# Minibinder design against a Planctomycetota DUF4388 domain-containing protein

Target sequence: MGFLTVIQDAQHGLFGGYLVLNMAGRPVEFHCTAPIKPNRAQQILYGPTLEPYLFGEQIGQTLLTTGKIKPRVVCTDREPVLAVREFVSVPVVLVLPPDDHPADVDDRPASEDRLPADTPQETLRVDSPHGNGLITFRLGRNRLAVPDSGADDRRLVADELGKLSDAFDLAEPFQRIREAIEEARRGGR

Starting binder sequence: SLRIKIKIKNLKKPLSLSEFFLLFALIVAYVKELFDDDDEYEIKARQPLPGGRKIQMTYIKKKGKIPIIIPSIFFGAKEENFLEIELKKN

A model of the two together, with the target as the first chain:
């Protein structure tokens, strides 16, 4: 399982982090980038596409290509990282924070997407499509999302993570990455 | 394309982290003198760490882009005690 994030620091810029865990949740590989700052021209010319470009195409693709183990699924906690999917053959899924009140439960008639017939409903539940270009769904204890363009990836993600997602918090590895980068920064400056 | 790979197996012990980083910086500086800003290449250096780990430094140069440096740690690596350096140019 791969876990890919980008940490934004006001003083130092962006730090990419990529952690590969085995099925026991223990580390296999860890990679990070030296600090990356967009220049002013990039900030102006890319506009709203700047973060998908930096987080996904540049940082994400570079880190995934550097890794030796090829995971079957990559998780991220940063939506712009999803853009990396166009440059890699592995499904990339967004891990969402917990939601006390699922957005589309209260007052929506027939708002749920239909799941493929061969997908167990107990392990996979689609909350609803949003107008933001994401398809959100539940998998065990986790809330996940894929882009509309990656709707087929939902099945791959459910197949690979279904049993693990019942007990494992897919958001937890991102905290390990943040702490590891913070420790490296303190040792380096 | 060019690929050069060097393994040094006769070291009595791995370099210290300071020596390893210095060696990597020197190799990067030397390779930068061989190529220009239009060249694309990748430099990797790796060696064992205690506890069955390995440390790797990667330097990636793409045409017209600022180089990216990637420190890496591999856990549970096979026990081979050597320093390895790799240059790959497209």

All structures and binding outcomes here came from computational prediction, and none was measured experimentally.

## Step 1: p.Ile73Ala/p.Phe75His

In the binder's fourth strand, Ile73 made a backbone hydrogen bond to target Phe30, while Phe75 made one to Val28 and lay against Pro27, Val28 and Glu29. Predicted binding was sharply reduced, and the starting design remained the baseline. The variant could not be placed reliably; losing hydrophobic bulk may have unsettled the strand.

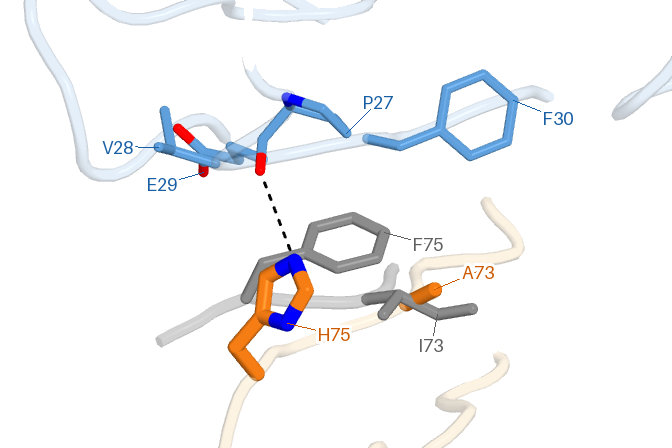
Binder p.Ile73Ala/p.Phe75His beside target Pro27 to Phe30, with old side chains gray, new ones orange and target residues blue. These views use one predicted model apiece and draw its polar contacts as dashes; only those that persist from model to model count as bonds in the text.

## Step 2: p.Gln56Asn/p.Phe75Ile

Binder Gln56, in the third strand, had no lasting target contact, whereas Phe75 covered target Pro27 to Glu29. The variant came out far behind in the prediction and was dropped. No dependable complex emerged to show which substitution was responsible.

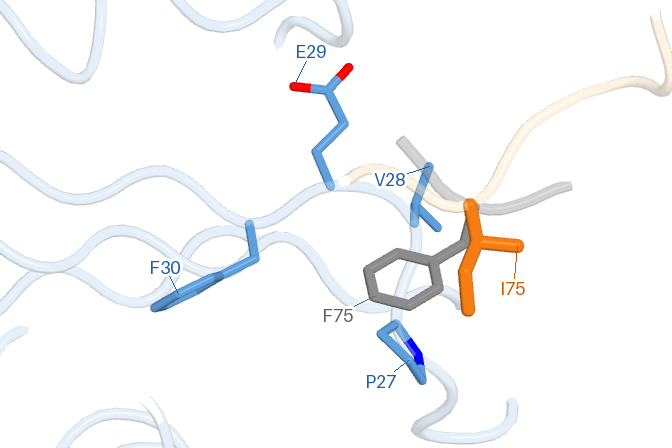
Binder p.Phe75Ile, overlaid on the baseline pose, near target Pro27 to Phe30.

## Step 3: p.Ile69Pro/p.Pro71Lys

Binder loop residue Ile69 and strand residue Pro71 rested against target Ala34 and Cys32, respectively, each with a backbone hydrogen bond. Predicted binding improved, making this the baseline. Both bonds survived, and binder Gly64 and Ile66 gained backbone hydrogen bonds to target Gln58. Moving the rigid proline from strand to loop may have suited both segments, although neither substitution was tested alone.

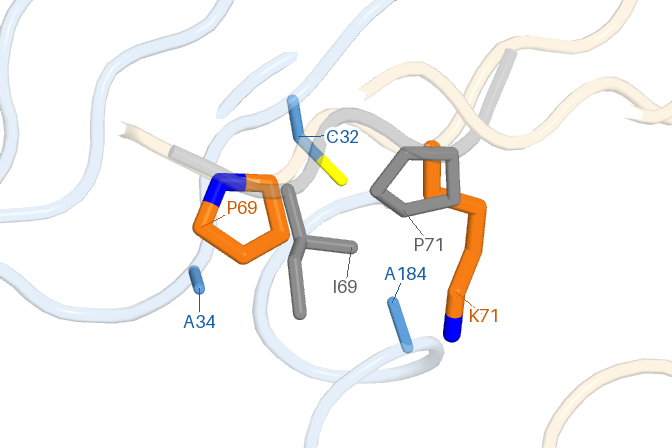
Binder p.Ile69Pro/p.Pro71Lys with target Cys32, Ala34 and Ala184.

## Step 4: p.Ile66Glu/p.Ile73Pro

Binder Ile66 leaned on and hydrogen-bonded to Gln58 in a target helix, and Ile73 paired with target Phe30. This design ranked far worse and was discarded. Its placement was uncertain. Proline lacks an amide hydrogen and probably disrupted strand pairing, though the new charge at 66 could also have hurt.

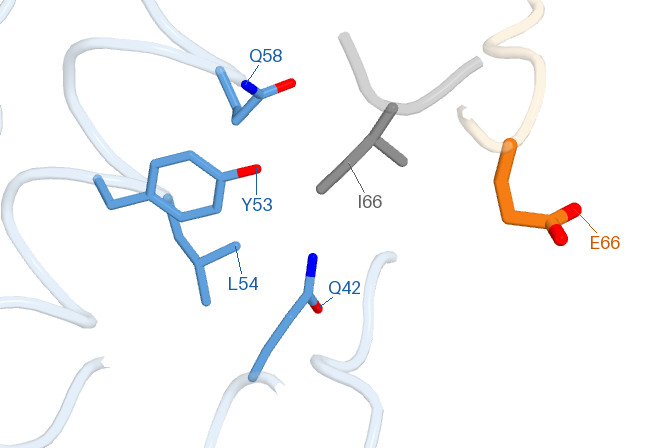
Binder p.Ile66Glu, overlaid on the baseline pose, near target Gln42, Tyr53, Leu54 and Gln58.

## Step 5: p.Gly64Leu/p.Ile70Thr

The backbone of binder Gly64 bonded to target Gln58, while Ile70 nestled among target Thr33, Thr62, Leu63 and Thr66. Predicted binding fell steeply, so the baseline stood. The binder shifted, Leu64 lost hold of the target, and Thr70 only grazed its site. Threonine was probably too polar there, and leucine may have restricted the loop.

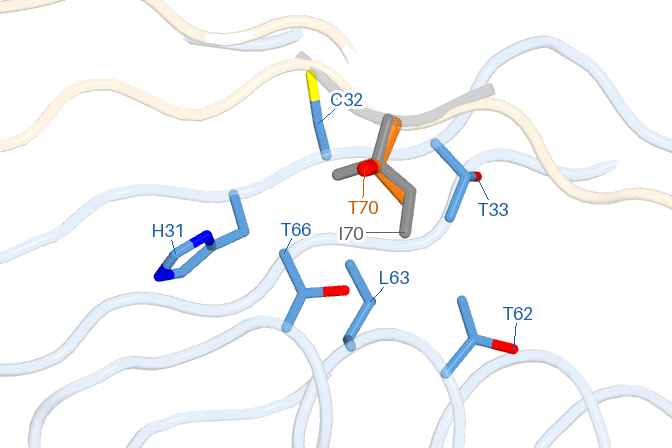
Binder p.Ile70Thr among target His31 to Thr33, Thr62, Leu63 and Thr66.

## Step 6: p.Arg46Ala/p.Ile68Thr

Binder Arg46, in the second strand, made no consistent target contact; loop residue Ile68 sat against target Thr33 and Ile36. The pair finished far behind in the prediction and was set aside. No reliable binding mode was found. Lost nonpolar contact at 68 was a plausible cause, but an effect of Ala46 on the fold could not be excluded.

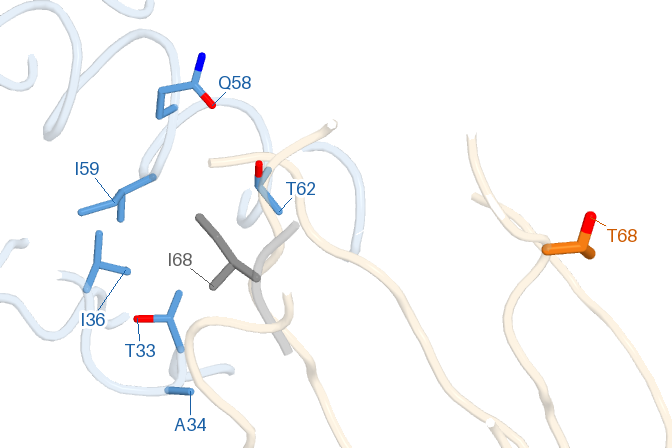
Binder p.Ile68Thr, overlaid on the baseline pose, near target Thr33, Ala34, Ile36, Gln58, Ile59 and Thr62.

## Step 7: p.Lys65Arg/p.Pro69Asp

In the binder loop, Lys65 brushed target Gln58, Gln61 and Thr62, and Pro69 lay against Ala34. Predicted binding was essentially unchanged, as was the baseline. Arg65 settled against Gln58 and hydrogen-bonded to Gln61, while Asp69 kept only the backbone bond to Ala34. The gains and losses may have cancelled.

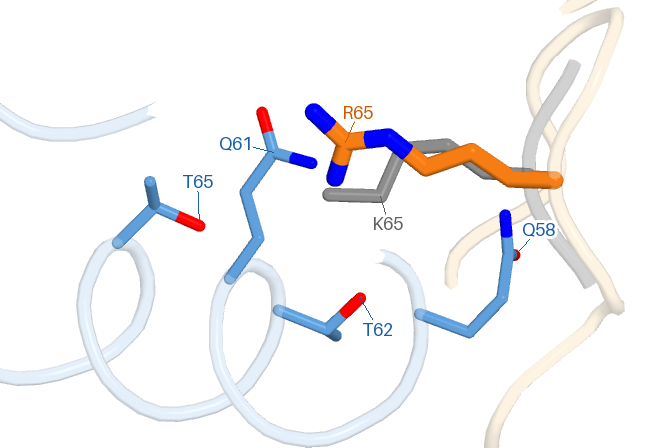
Binder p.Lys65Arg beside target Gln58, Gln61, Thr62 and Thr65.

## Step 8: p.Lys65Arg/p.Phe74Lys

Binder Lys65 skimmed the target helix, and the Phe74 ring lay across target Glu29, His31 and Lys68. The variant ranked about level and was not adopted. Arg65 hydrogen-bonded to target Thr62, but Lys74 scarcely reached Val28 and Lys68. Either the ring was dispensable or arginine compensated for it.

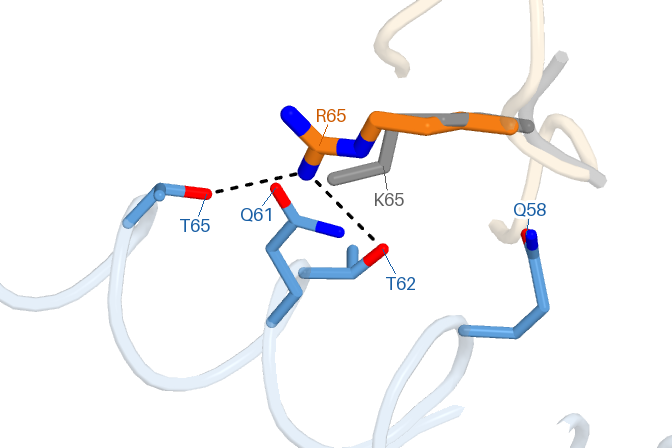
Binder p.Lys65Arg with target Gln58, Gln61, Thr62 and Thr65.

## Step 9: p.Pro69Trp/p.Phe75Ser

Binder Pro69 and Phe75 flanked the paired strand, bonding to target Ala34 and Val28. The prediction showed little difference, and the baseline stayed. Both backbone bonds persisted, suggesting that they mattered more than side-chain size. Binder Gly64 and Ile66 let go of target Gln58, while Lys65 gained a possibly offsetting salt bridge to target Glu57.

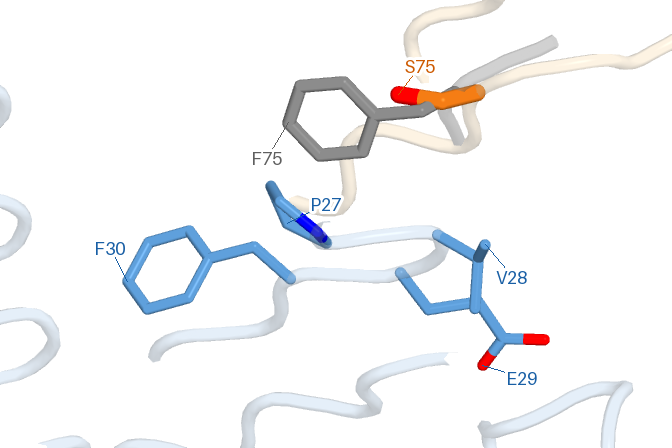
Binder p.Phe75Ser beside target Pro27 to Phe30.

## Step 10: p.Ile70Val/p.Phe74Tyr

Binder Ile70 bridged target Thr33 and the helix bearing Leu63, while Phe74 covered Glu29, His31 and Lys68. Predicted binding held steady, and neither substitution was kept. Val70 retained target Leu63 and Thr66, and Tyr74 added a hydrogen bond to the Thr66 backbone. Valine resembles threonine in shape, so its tolerance suggested that nonpolar character mattered at 70.

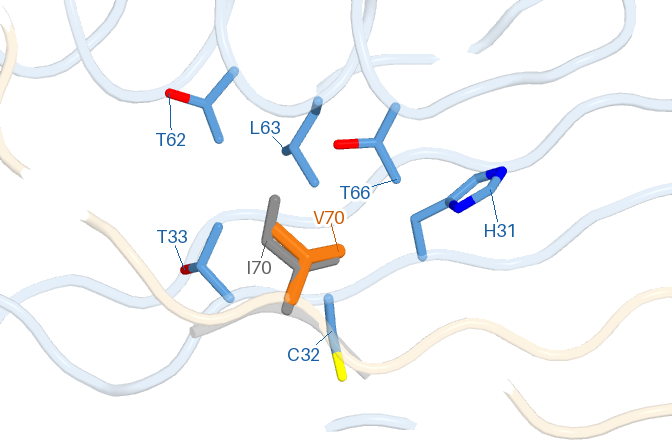
Binder p.Ile70Val among target His31 to Thr33, Thr62, Leu63 and Thr66.

## Step 11: p.Ser72Thr/p.Phe74Asp

Binder Ser72 hydrogen-bonded to target His31, which Phe74 also touched along with Glu29 and Lys68. A large reduction in predicted binding ruled this variant out. Thr72 preserved the bond, but Asp74 lost most contact. Lysine had lost similar contacts without penalty, so repulsion from target Glu29 or aspartate's poor fit in strands seemed likelier causes, though Thr72 may have contributed.

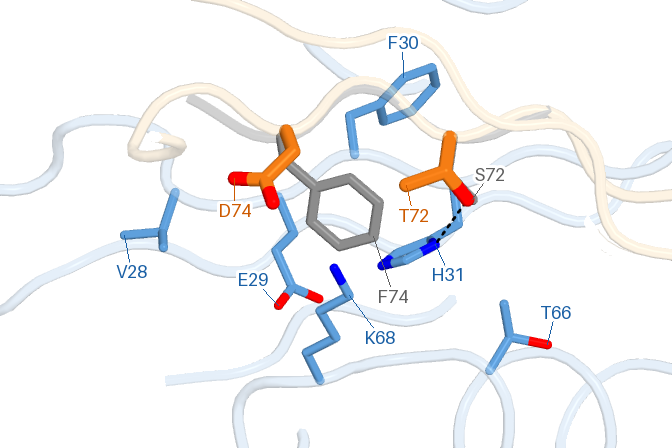
Binder p.Ser72Thr/p.Phe74Asp near target Val28 to His31, Thr66 and Lys68.

## Step 12: p.Lys71Phe/p.Phe74Tyr

Binder Lys71 met target Cys32 through its backbone, and Phe74 rested on Glu29, His31 and Lys68. The design came out roughly even in the prediction, leaving the baseline in place. Phe71 added contact with Cys32 and Tyr74 preserved the ring contacts, so extra bulk apparently offered little.

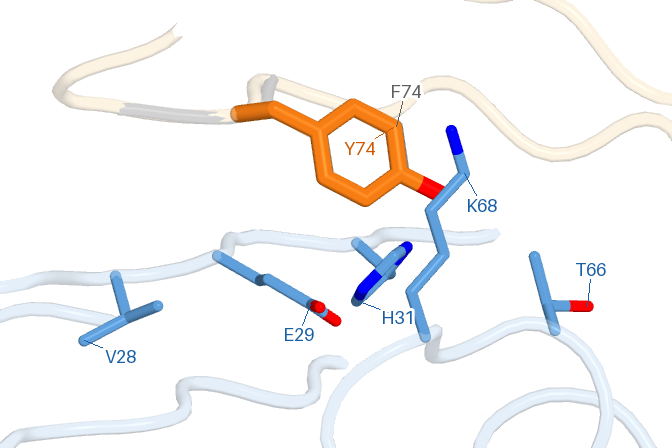
Binder p.Phe74Tyr with target Val28, Glu29, His31, Thr66 and Lys68.

## Step 13: p.Ile68Gln/p.Ile70Thr

Together, binder Ile68 and Ile70 covered target Thr33, Ile36, Thr62, Leu63 and Thr66. Predicted binding was reduced, and the pair was rejected. Gln68 retained only Ile36, and Thr70 only Thr66. Polar side chains probably suited this largely nonpolar patch poorly.

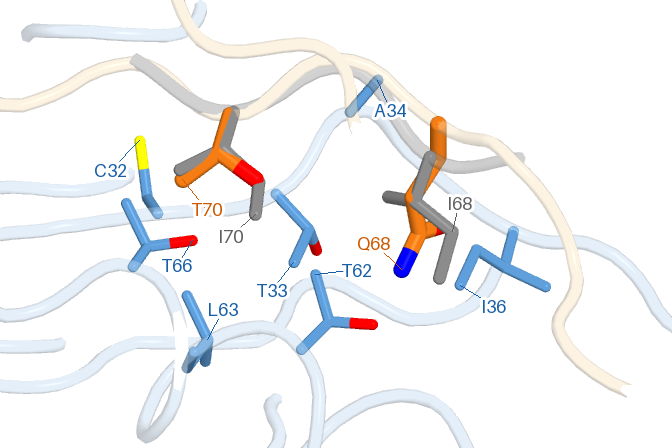
Binder p.Ile68Gln/p.Ile70Thr near target Cys32 to Ala34, Ile36, Thr62, Leu63 and Thr66.

## Step 14: p.Lys71Met/p.Phe75Tyr

Binder Lys71 paired with target Cys32, and Phe75 lay along Pro27 to Glu29. With a similar ranking, the variant did not displace the baseline. Met71 reached target Phe30 and Cys32, while Tyr75 reproduced phenylalanine's contacts. Intact backbone pairing probably explained the tolerance.

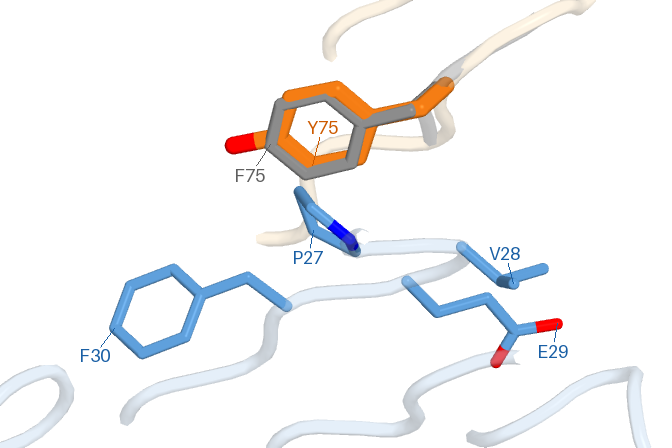
Binder p.Phe75Tyr beside target Pro27 to Phe30.

## Step 15: p.Phe21Leu/p.Lys54Glu

Neither Phe21, in the binder's first helix, nor Lys54, in its third strand, touched the target consistently. This variant came out ahead in the prediction and became the baseline. Glu54 formed a salt bridge with target Lys68, while Leu21 made no lasting contact. Replacing a like charge with an opposite one was the likely benefit, though Leu21 could have helped indirectly.

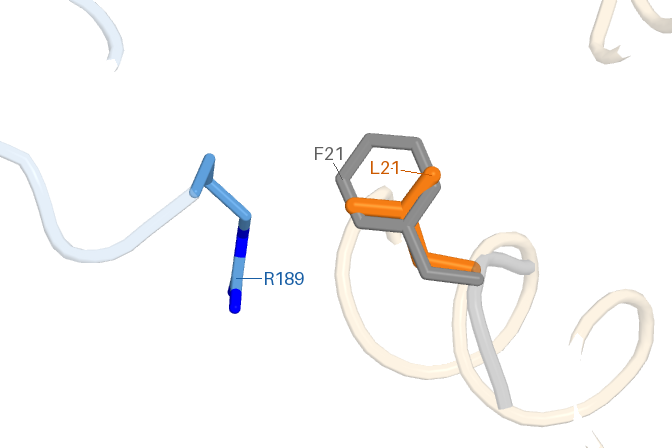
Binder p.Phe21Leu with target Arg189.

## Step 16: p.Pro69Ile/p.Ile73Leu

Binder Pro69 and Ile73 made backbone bonds to target Ala34 and Phe30. Predicted binding hardly moved, and the baseline was retained. Both bonds remained. Binder Gly64 and Ile66 lost target Gln58, but Lys65 moved against it and Ile68 gained Thr62, suggesting that the loop had comparable alternative arrangements.

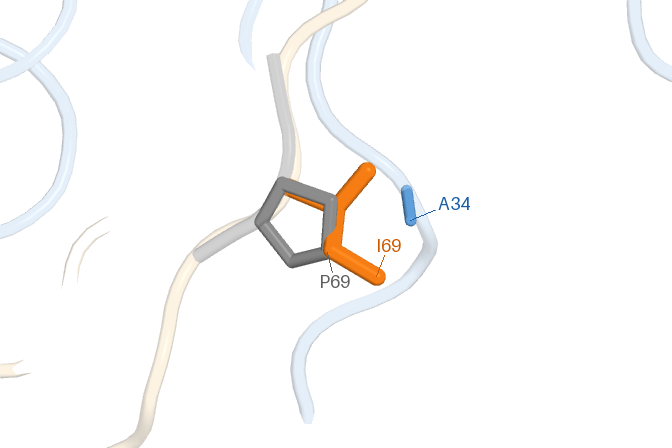
Binder p.Pro69Ile beside target Ala34.

## Final design

The best design carried p.Phe21Leu/p.Lys54Glu/p.Ile69Pro/p.Pro71Lys, from steps 3 and 15. It ranked far better than the start, with a confidently predicted interface.

Final binder sequence: SLRIKIKIKNLKKPLSLSEFLLLFALIVAYVKELFDDDDEYEIKARQPLPGGREIQMTYIKKKGKIPIPIKSIFFGAKEENFLEIELKKN

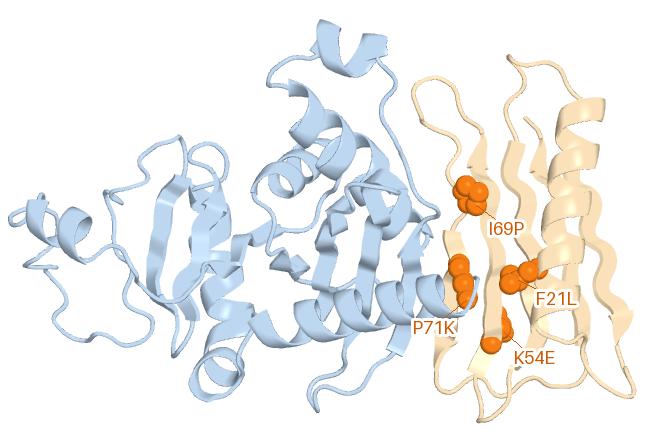
The final complex, with the target pale blue, the binder pale orange and substituted side chains as orange spheres.

## What the target wanted from a binder

The predictions favored an extended binder segment whose backbone at 69, 71, 73 and 75 paired with target Ala34, Cys32, Phe30 and Val28. Positions 69 and 71 accepted varied side chains, and 73 accepted isoleucine or leucine. Position 75 tolerated phenylalanine, tyrosine or serine, although variants carrying histidine or isoleucine fared badly.

Side-chain preferences were clearest on the binder at 68 and 70: isoleucine at 68 against target Thr33 and Ile36, and isoleucine or valine at 70 against Leu63. The best model also had Ser72 bonding to target His31, an aromatic ring at 74, an acid at 54 facing target Lys68, and the loop from Gly64 to Ile66 reaching target Gln58 and Gln61.

The predictions argued against polar residues at binder 68 or 70, proline or alanine at 73 and aspartate at 74, with weaker evidence against leucine at 64 and glutamate at 66. Every substitution was tested with a partner, so these individual preferences remained inferences.